# Reading a nanobody interface on a DUF1878 protein

The binder covers a largely helical surface of a DUF1878 family protein from Bacillaceae, where glutamates lie beside leucines, a histidine and a methionine. All structures and binding outcomes here are computational estimates, and none has been measured.

Target: MEKRMAKLEYHRSLLLQMVDESKNPFYSLVIAADLAKEEVEEVLSLCEELNKEYEKQKAEGLTIFTPLLLHFAGMLHPRLPLEKTIDALLKQRLFVPLMQEFKKLIETIPSS

Starting nanobody: QVQLVESGGGVVQPGRSLRLSCAASGFTISPYVMGWYRQAPGKQRELVARIGNTAPRTNYADSVKGRFTISRDNSKNTMYLQMNSLKPEDTAVYYCAAIEQHRSTYLETHWGQGTQVTVSS

The two are predicted to dock like this:
């Protein structure tokens, strides 16, 4: 088991040297943060639930989505940086309308 | 001013229950993710449970899953932690926390003062 894991980790490190991180920035964040499959599934599940709620709130005529951003930020995996994760999801075209709203909200938060 | 005040800690025997409360003043908790953390002597502070503000979503540390239940009552501006089947390893100072978004790109966590929970045989 331990020898097999060491070989897999070595091959993983070689594959990482071969990839262009700009093409899959969310997966690159996942690898860098050392997230397990189940942890990634939780992140995607969080995004899916918020995406459904976002579409529901838009259909109901709501125009203020700060509570959704606070929920995302507070429930997001602790090893994933908030802004980098939003940007990475956008660039990888995952949950685009939701992540665009989040990016807009972050940019409009007052400094004082 | 923002203030979080924990209550409900104490000394109990293993297998018993406690209910912690966290009352907020100076802000409303309804838009915020709320959480419980604990710190045992000589250890780093660890997450116990989080509860989201949107759709009922909760998250628990593996060590407490099935025994602890986080809840919130936004009308009372209060969060709770029901702790059942307490074990000696649950002994710690328990802190409530509220996540607040500031101008920058990261969250700041507001902390309460903590309440001691001691589980001894």
């Amino acid at each position: 088991m331990e020898k097999r894991m060491a070989k897999l980790e070595y091959h993983r490190s070689l594959l990482l040297q071969m990839v262009d991180e700009s093409k899959n920035p969310f997966y690159s964040l996942v690898i860098a943060a050392d997230l397990a499959k189940e942890e990634v599934e939780e992140v995607l599940s969080l995004c899916e639930e918020l995406n459904k709620e976002y579409e529901k709130q838009k259909a109901e005529g709501l125009t203020i989505f700060t509570p959704l951003l606070l929920h995302f930020a507070g429930m997001l995996h602790p090893r994933l940086p908030l802004e980098k994760t939003i940007d990475a999801l956008l660039k990888q075209r995952l949950f685009v309308p939701l992540m665009q709203e989040f990016k807009k909200l972050i940019e409009t938060i007052p400094s004082s | 001013q923002v203030q979080l005040v924990e209550s409900g800690g104490g000394v109990v025997q293993p297998g018993r229950s406690l209910r912690l409360s966290c009352a907020a003043s100076g802000f409303t908790i309804s838009p915020y993710v709320m959480g419980w953390y604990r710190q045992a002597p000589g250890k780093q502070r660890e997450l116990v449970a989080r509860i989201g503000n949107t759709a009922p979503r909760t998250n628990y540390a593996d060590s407490v899953k099935g025994r602890f239940t986080i809840s919130r009552d936004n009308s009372k501006n209060t969060m709770y932690l029901q702790m059942n089947s307490l074990k000696p390893e649950d002994t710690a100072v328990y802190y409530c926390a509220a996540i607040e978004q500031h101008r920058s790109t990261y969250l700041e966590t507001h902390w309460g003062q903590g309440t001691q929970v001691t589980v001894s045989s």

Numbering is sequential along each chain, not an antibody scheme. Residues belong to the binder unless marked as the target's. Each mutant is built on and compared with the incumbent, the best design so far.

## 1. T54V+A55Y

With T54V+A55Y in CDR2, is binding tightened or loosened?

Prediction: Greatly tightened, by the look of it. V54 keeps threonine's contacts with target E53, L68 and H71 and adds target P67. Where alanine only grazes target H71, Y55 packs against target E49, L50 and H71 and hydrogen-bonds to that glutamate. Fuller packing plausibly helps, though neither change can be credited alone. Both carry forward.

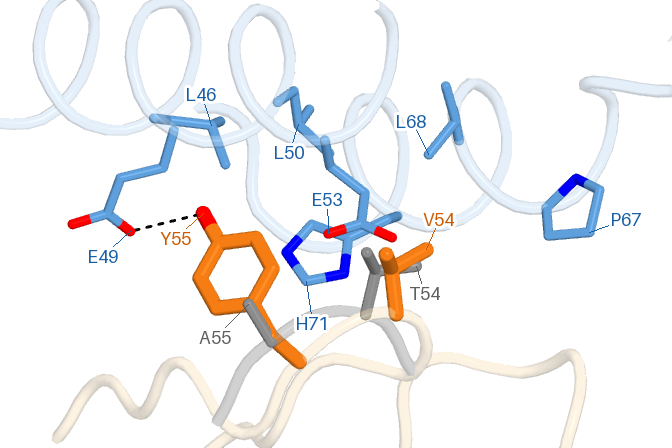
T54V+A55Y near target E49, P67 and H71, with old side chains gray, new ones orange and target residues blue. Each close-up shows one of several predicted models, with close polar atoms joined by dashes; the text goes by what most predictions agree on, which may be fewer bonds.

## 2. V33N

Does binding get worse or better with V33N in CDR1?

Prediction: Far worse, most likely. Valine rests against target H71, G74 and M75, whereas the mutant has no reliable bound model. Burying a polar amide there is probably costly. V33 stays.

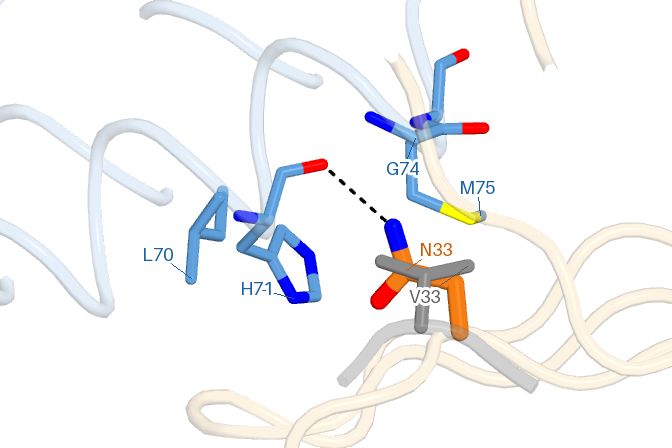
V33N beside target L70, H71, G74 and M75.

## 3. T105A

In which direction does T105A in CDR3 push binding?

Prediction: Nowhere; it stays about level. Neither side chain makes lasting contact with the target, and the change is not kept.

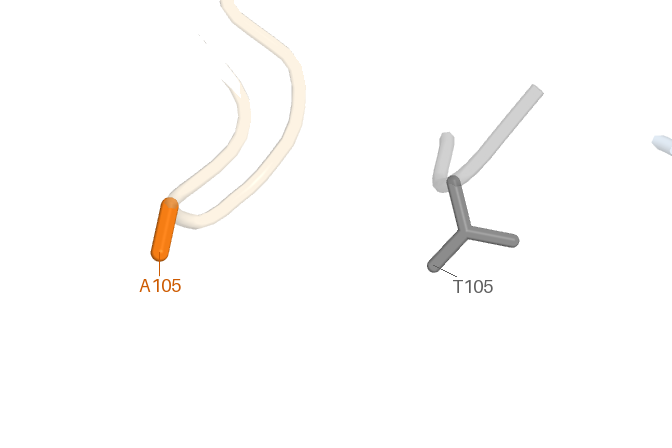
T105A, with the old binder overlaid on the new pose and no target residue close enough to draw.

## 4. H102G

How is H102G in CDR3 expected to compare with the incumbent?

Prediction: Likely comparable. Histidine and glycine both merely brush target L82, while R57 loses its packing against target S45. The incumbent stands.

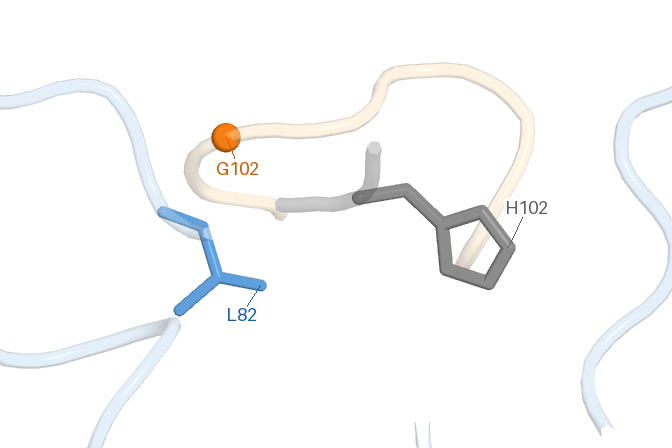
H102G near target L82, with the old binder overlaid on the new pose.

## 5. N53I

Is N53I in CDR2 likely to harm binding?

Prediction: No, likely neutral. Isoleucine gives up asparagine's hydrogen bonds to the backbone of target P67 and H71, but keeps its own backbone bond to that histidine and adds packing against target L70. The trade may roughly balance. N53 stays.

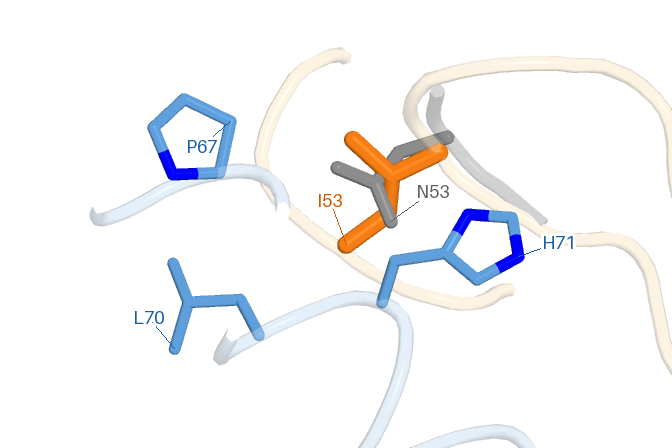
N53I beside target P67, L70 and H71.

## 6. S104E

Would S104E in CDR3 hurt the binder's grip?

Prediction: No, binding should hold steady. Neither residue engages the target consistently, so the added charge seems to matter little. It is not adopted.

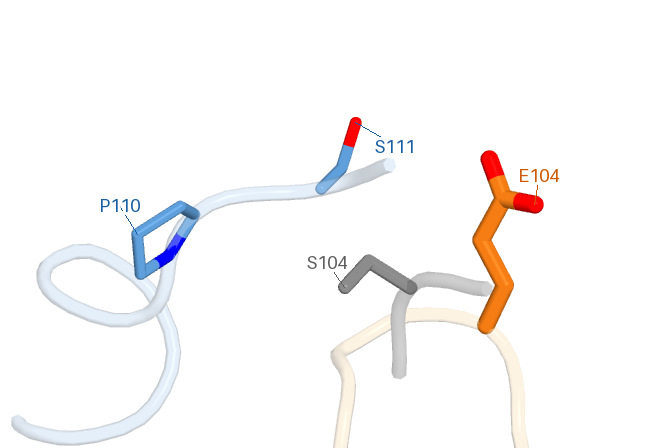
S104E with target P110 and S111.

## 7. R50L+R103H

With R50L+R103H, is binding tightened or loosened?

Prediction: Sharply loosened, it seems, with no dependable bound arrangement. In the incumbent, R50 of CDR2 lies against target M75 and hydrogen-bonds to the backbone of target G74, M75 and L76, bonds that leucine's side chain cannot make. R103 of CDR3 has no stable contact, so R50L is the likelier cause, though it is not tested alone. Both arginines stay.

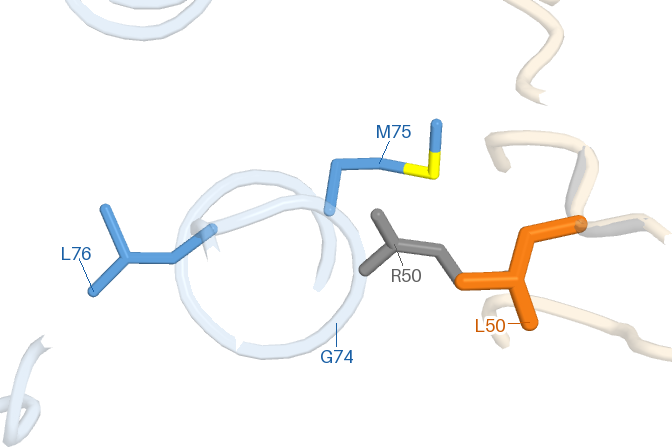
R50L near target G74, M75 and L76, with the mutant overlaid on the incumbent's pose.

## 8. G52R+Y55K

Does binding get worse or better with G52R+Y55K in CDR2?

Prediction: Much worse, most likely, and no convincing complex emerges. G52 lightly touches target H71 and M75, where arginine may not fit. Lysine also removes the ring that meets target E49, L50 and H71. Either change could be responsible, and both are dropped.

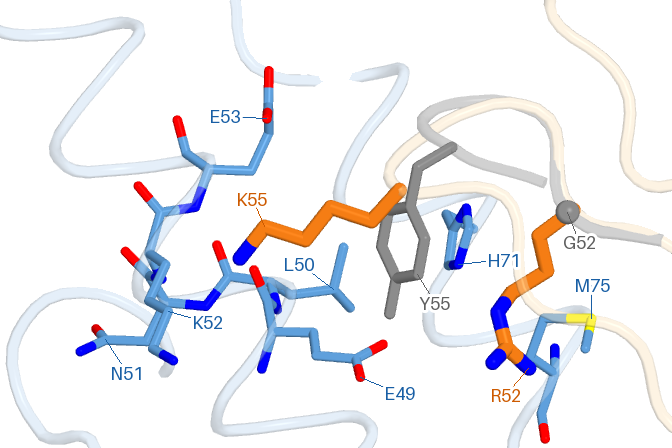
G52R+Y55K overlaid on the incumbent's pose, near target E49, L50, H71 and M75.

## 9. N53D+R103Y

In which direction does N53D+R103Y push binding?

Prediction: Steeply downward, leaving the binder's placement uncertain. N53 hydrogen-bonds to the backbone of target P67 and H71, while R103 has no regular partner. Since isoleucine is tolerated at 53, burying a negative charge is a better explanation than losing those bonds, although R103Y may contribute. Neither is kept.

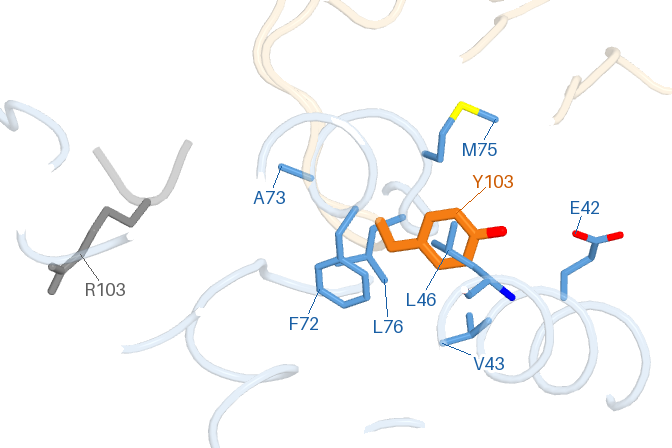
R103Y overlaid on the incumbent's pose, with target residues including E42, L46, F72 and M75.

## 10. Q101L

What is the expected outcome of Q101L in CDR3 relative to the incumbent?

Prediction: Likely improved. Glutamine only skims target A73 and P78, whereas leucine settles against target L69 and I109. A nonpolar side chain appears to suit this hydrophobic patch. Q101L carries forward.

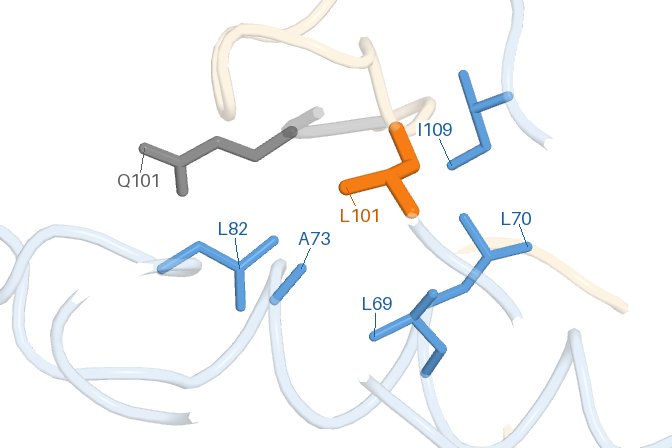
Q101L near target L69, L70 and I109, with the old binder overlaid on the new pose.

## 11. H102G

Is H102G likely to harm binding now that L101 is present?

Prediction: No, likely beneficial. Histidine's packing against target S112 gives way to glycine's faint contact with target I109. Elsewhere, V33 shifts from target H71 and M75 to target L70, which N53 also reaches. N59 gains a hydrogen bond to the target backbone as R50 loses one. The same change is neutral beside Q101, so glycine's flexibility may help specifically with leucine next door. G102 joins the incumbent.

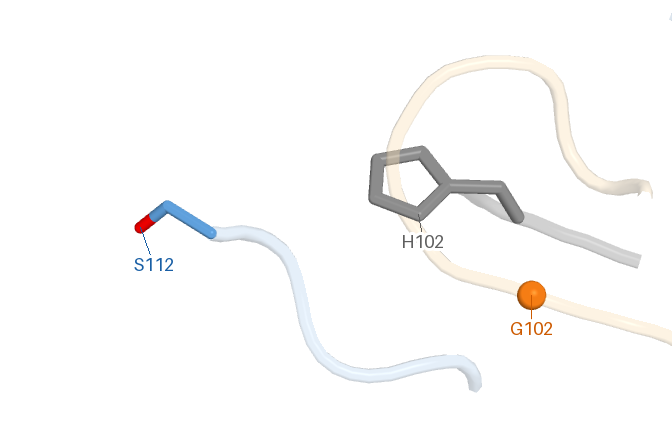
H102G beside target S112.

## 12. L101I

Would L101I hurt the binder's grip?

Prediction: Yes, it would weaken binding. Isoleucine keeps leucine's contacts with target L69 and L70 and adds target A73 and I109. However, V33 and N53 leave target L70, and N59 loses its hydrogen bond. Branching nearer the backbone may alter how the binder sits. L101 stays.

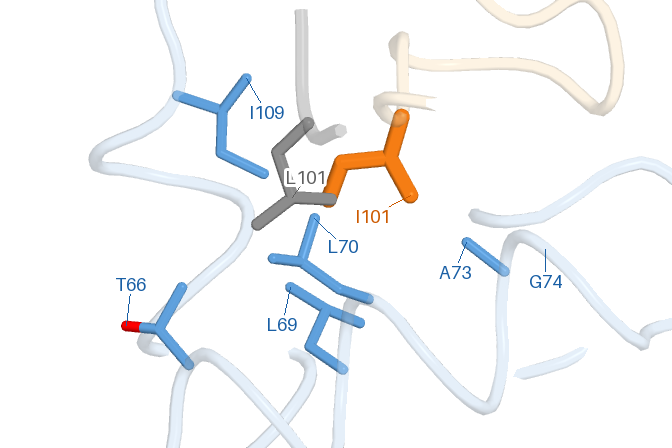
L101I among target L69, L70, A73 and I109.

## 13. P31D+Y55I

With P31D+Y55I, is binding tightened or loosened?

Prediction: Seemingly neither. Position 31 in CDR1 only grazes target L70 either way. I55 still meets target E49 but lacks tyrosine's hydrogen bond and its packing against target L50 and H71, suggesting that these are dispensable here. The incumbent stands.

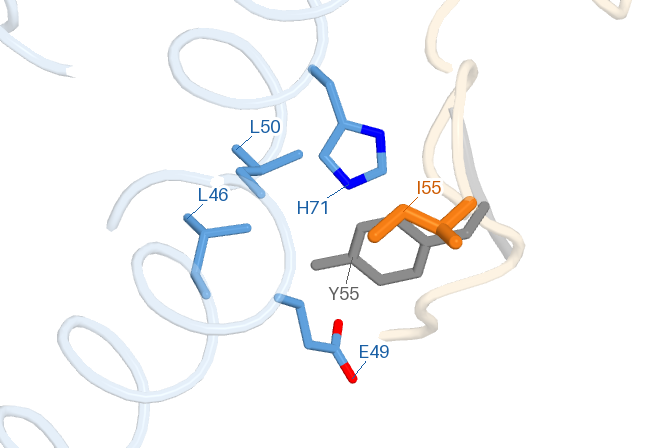
Y55I beside target L46, E49, L50 and H71.

## 14. V33Y

Does binding get worse or better with V33Y?

Prediction: Far worse, most likely. Valine sits against target L70, while the tyrosine mutant cannot be placed with confidence. Together with V33N, this suggests a snug site suited to a small nonpolar residue. V33 remains.

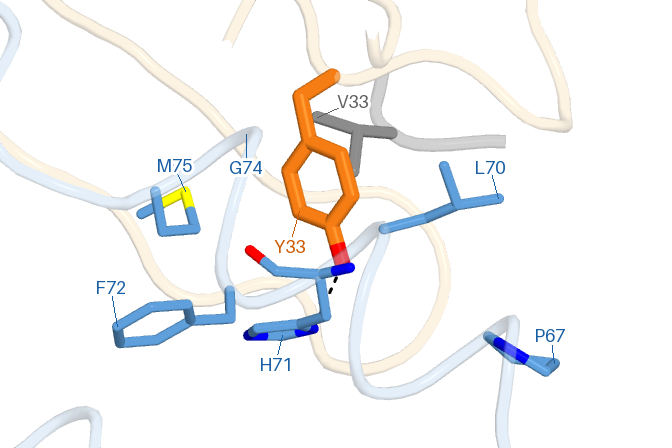
V33Y overlaid on the incumbent's pose, near target L70, H71, G74 and M75.

## 15. R57I

In which direction does R57I in CDR2 push binding?

Prediction: Strongly downward. Arginine forms salt bridges with target E42 and E49, hydrogen-bonds to target S45 and the E42 backbone, and lies along target L46 and M75. Isoleucine retains only the methionine contact. This acidic patch apparently calls for a long, positive side chain, and R57 stays.

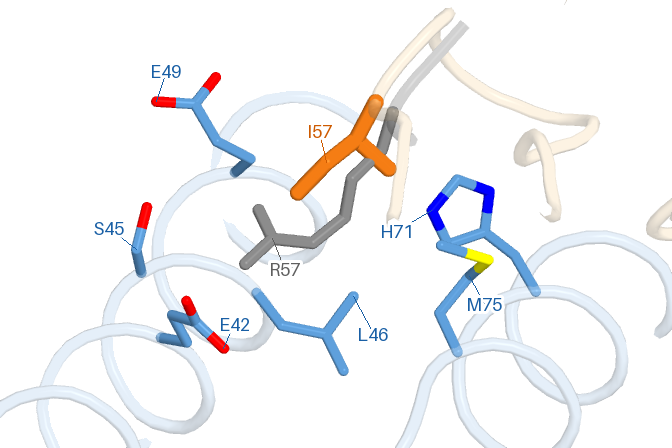
R57I facing target E42, S45, L46, E49 and M75.

## 16. V54I+L107V

How is V54I+L107V expected to fare against the incumbent?

Prediction: Likely impaired. I54 keeps valine's partners. In CDR3, L107 presses against target A73 and G74, whereas the shorter V107 scarcely reaches that alanine. Y55 also loses target L50. Reduced reach at 107 is a plausible cause, but the changes are not separated. Both are dropped.

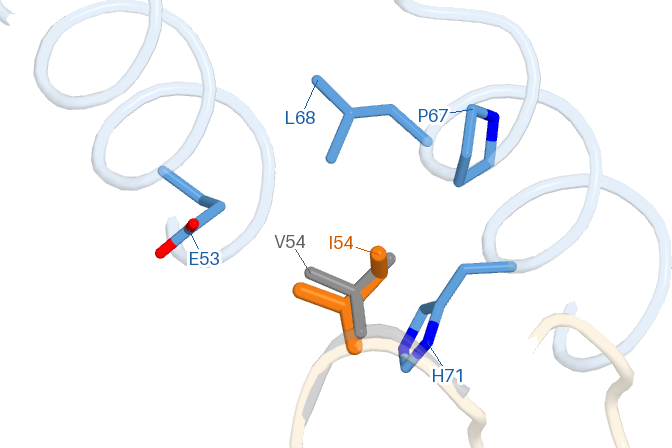
V54I among target E53, P67, L68 and H71.

## 17. I51M+N53H

Is I51M+N53H in CDR2 likely to harm binding?

Prediction: Yes, likely very harmful. Either residue at 51 only brushes target M75. H53 keeps much of asparagine's network but loses its side-chain hydrogen bonds to target H71, while V33 leaves target L70 and N59 leaves target M75. The ring may crowd the site, though the contacts do not fully explain so large a drop, and I51M may contribute. Neither is kept.

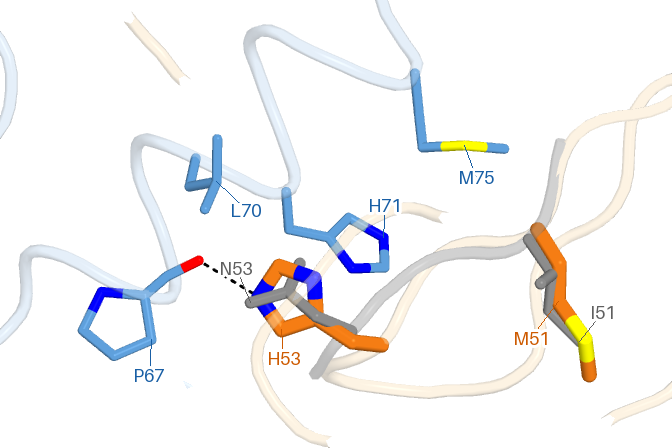
I51M+N53H near target P67, L70, H71 and M75.

## What this target wants from a binder

The best design carries T54V+A55Y+Q101L+H102G and is predicted to bind far better than the starting nanobody.

Final sequence: QVQLVESGGGVVQPGRSLRLSCAASGFTISPYVMGWYRQAPGKQRELVARIGNVYPRTNYADSVKGRFTISRDNSKNTMYLQMNSLKPEDTAVYYCAAIELGRSTYLETHWGQGTQVTVSS

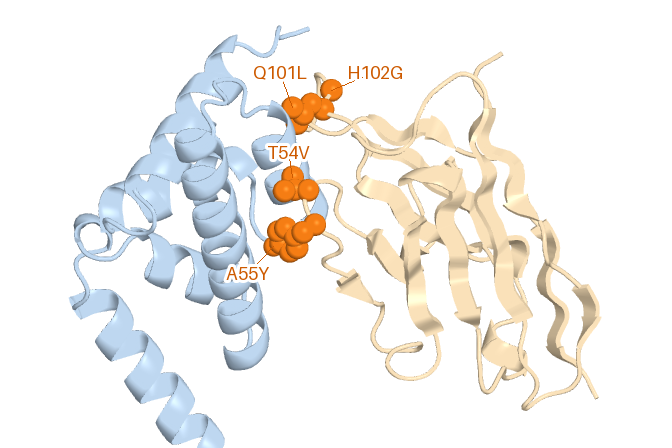
The final complex, with the target pale blue, the binder pale orange and side chains that differ from the start as orange spheres.

The predictions favor an interface centered on CDR2. R57 supplies positive charge to target E42 and E49, while R50, N53 and N59 hydrogen-bond to the target backbone. V54 and Y55 pack around target H71, although isoleucine appears acceptable at 53 and, alongside P31D, at 55.

Along target L69 to G74, they favor closely fitting nonpolar side chains: valine at 33, leucine at 101 with glycine beside it, and probably leucine at 107. Y106 extends the modelled interface to target L82, E83 and I106 but is never varied. Positions 104 and 105 tolerate the changes tried.

The predictions argue against polar or bulky residues at 33, isoleucine at 101 and loss of arginine at 57. Paired changes also caution, less decisively, against removing R50, enlarging G52, or placing aspartate or histidine at 53.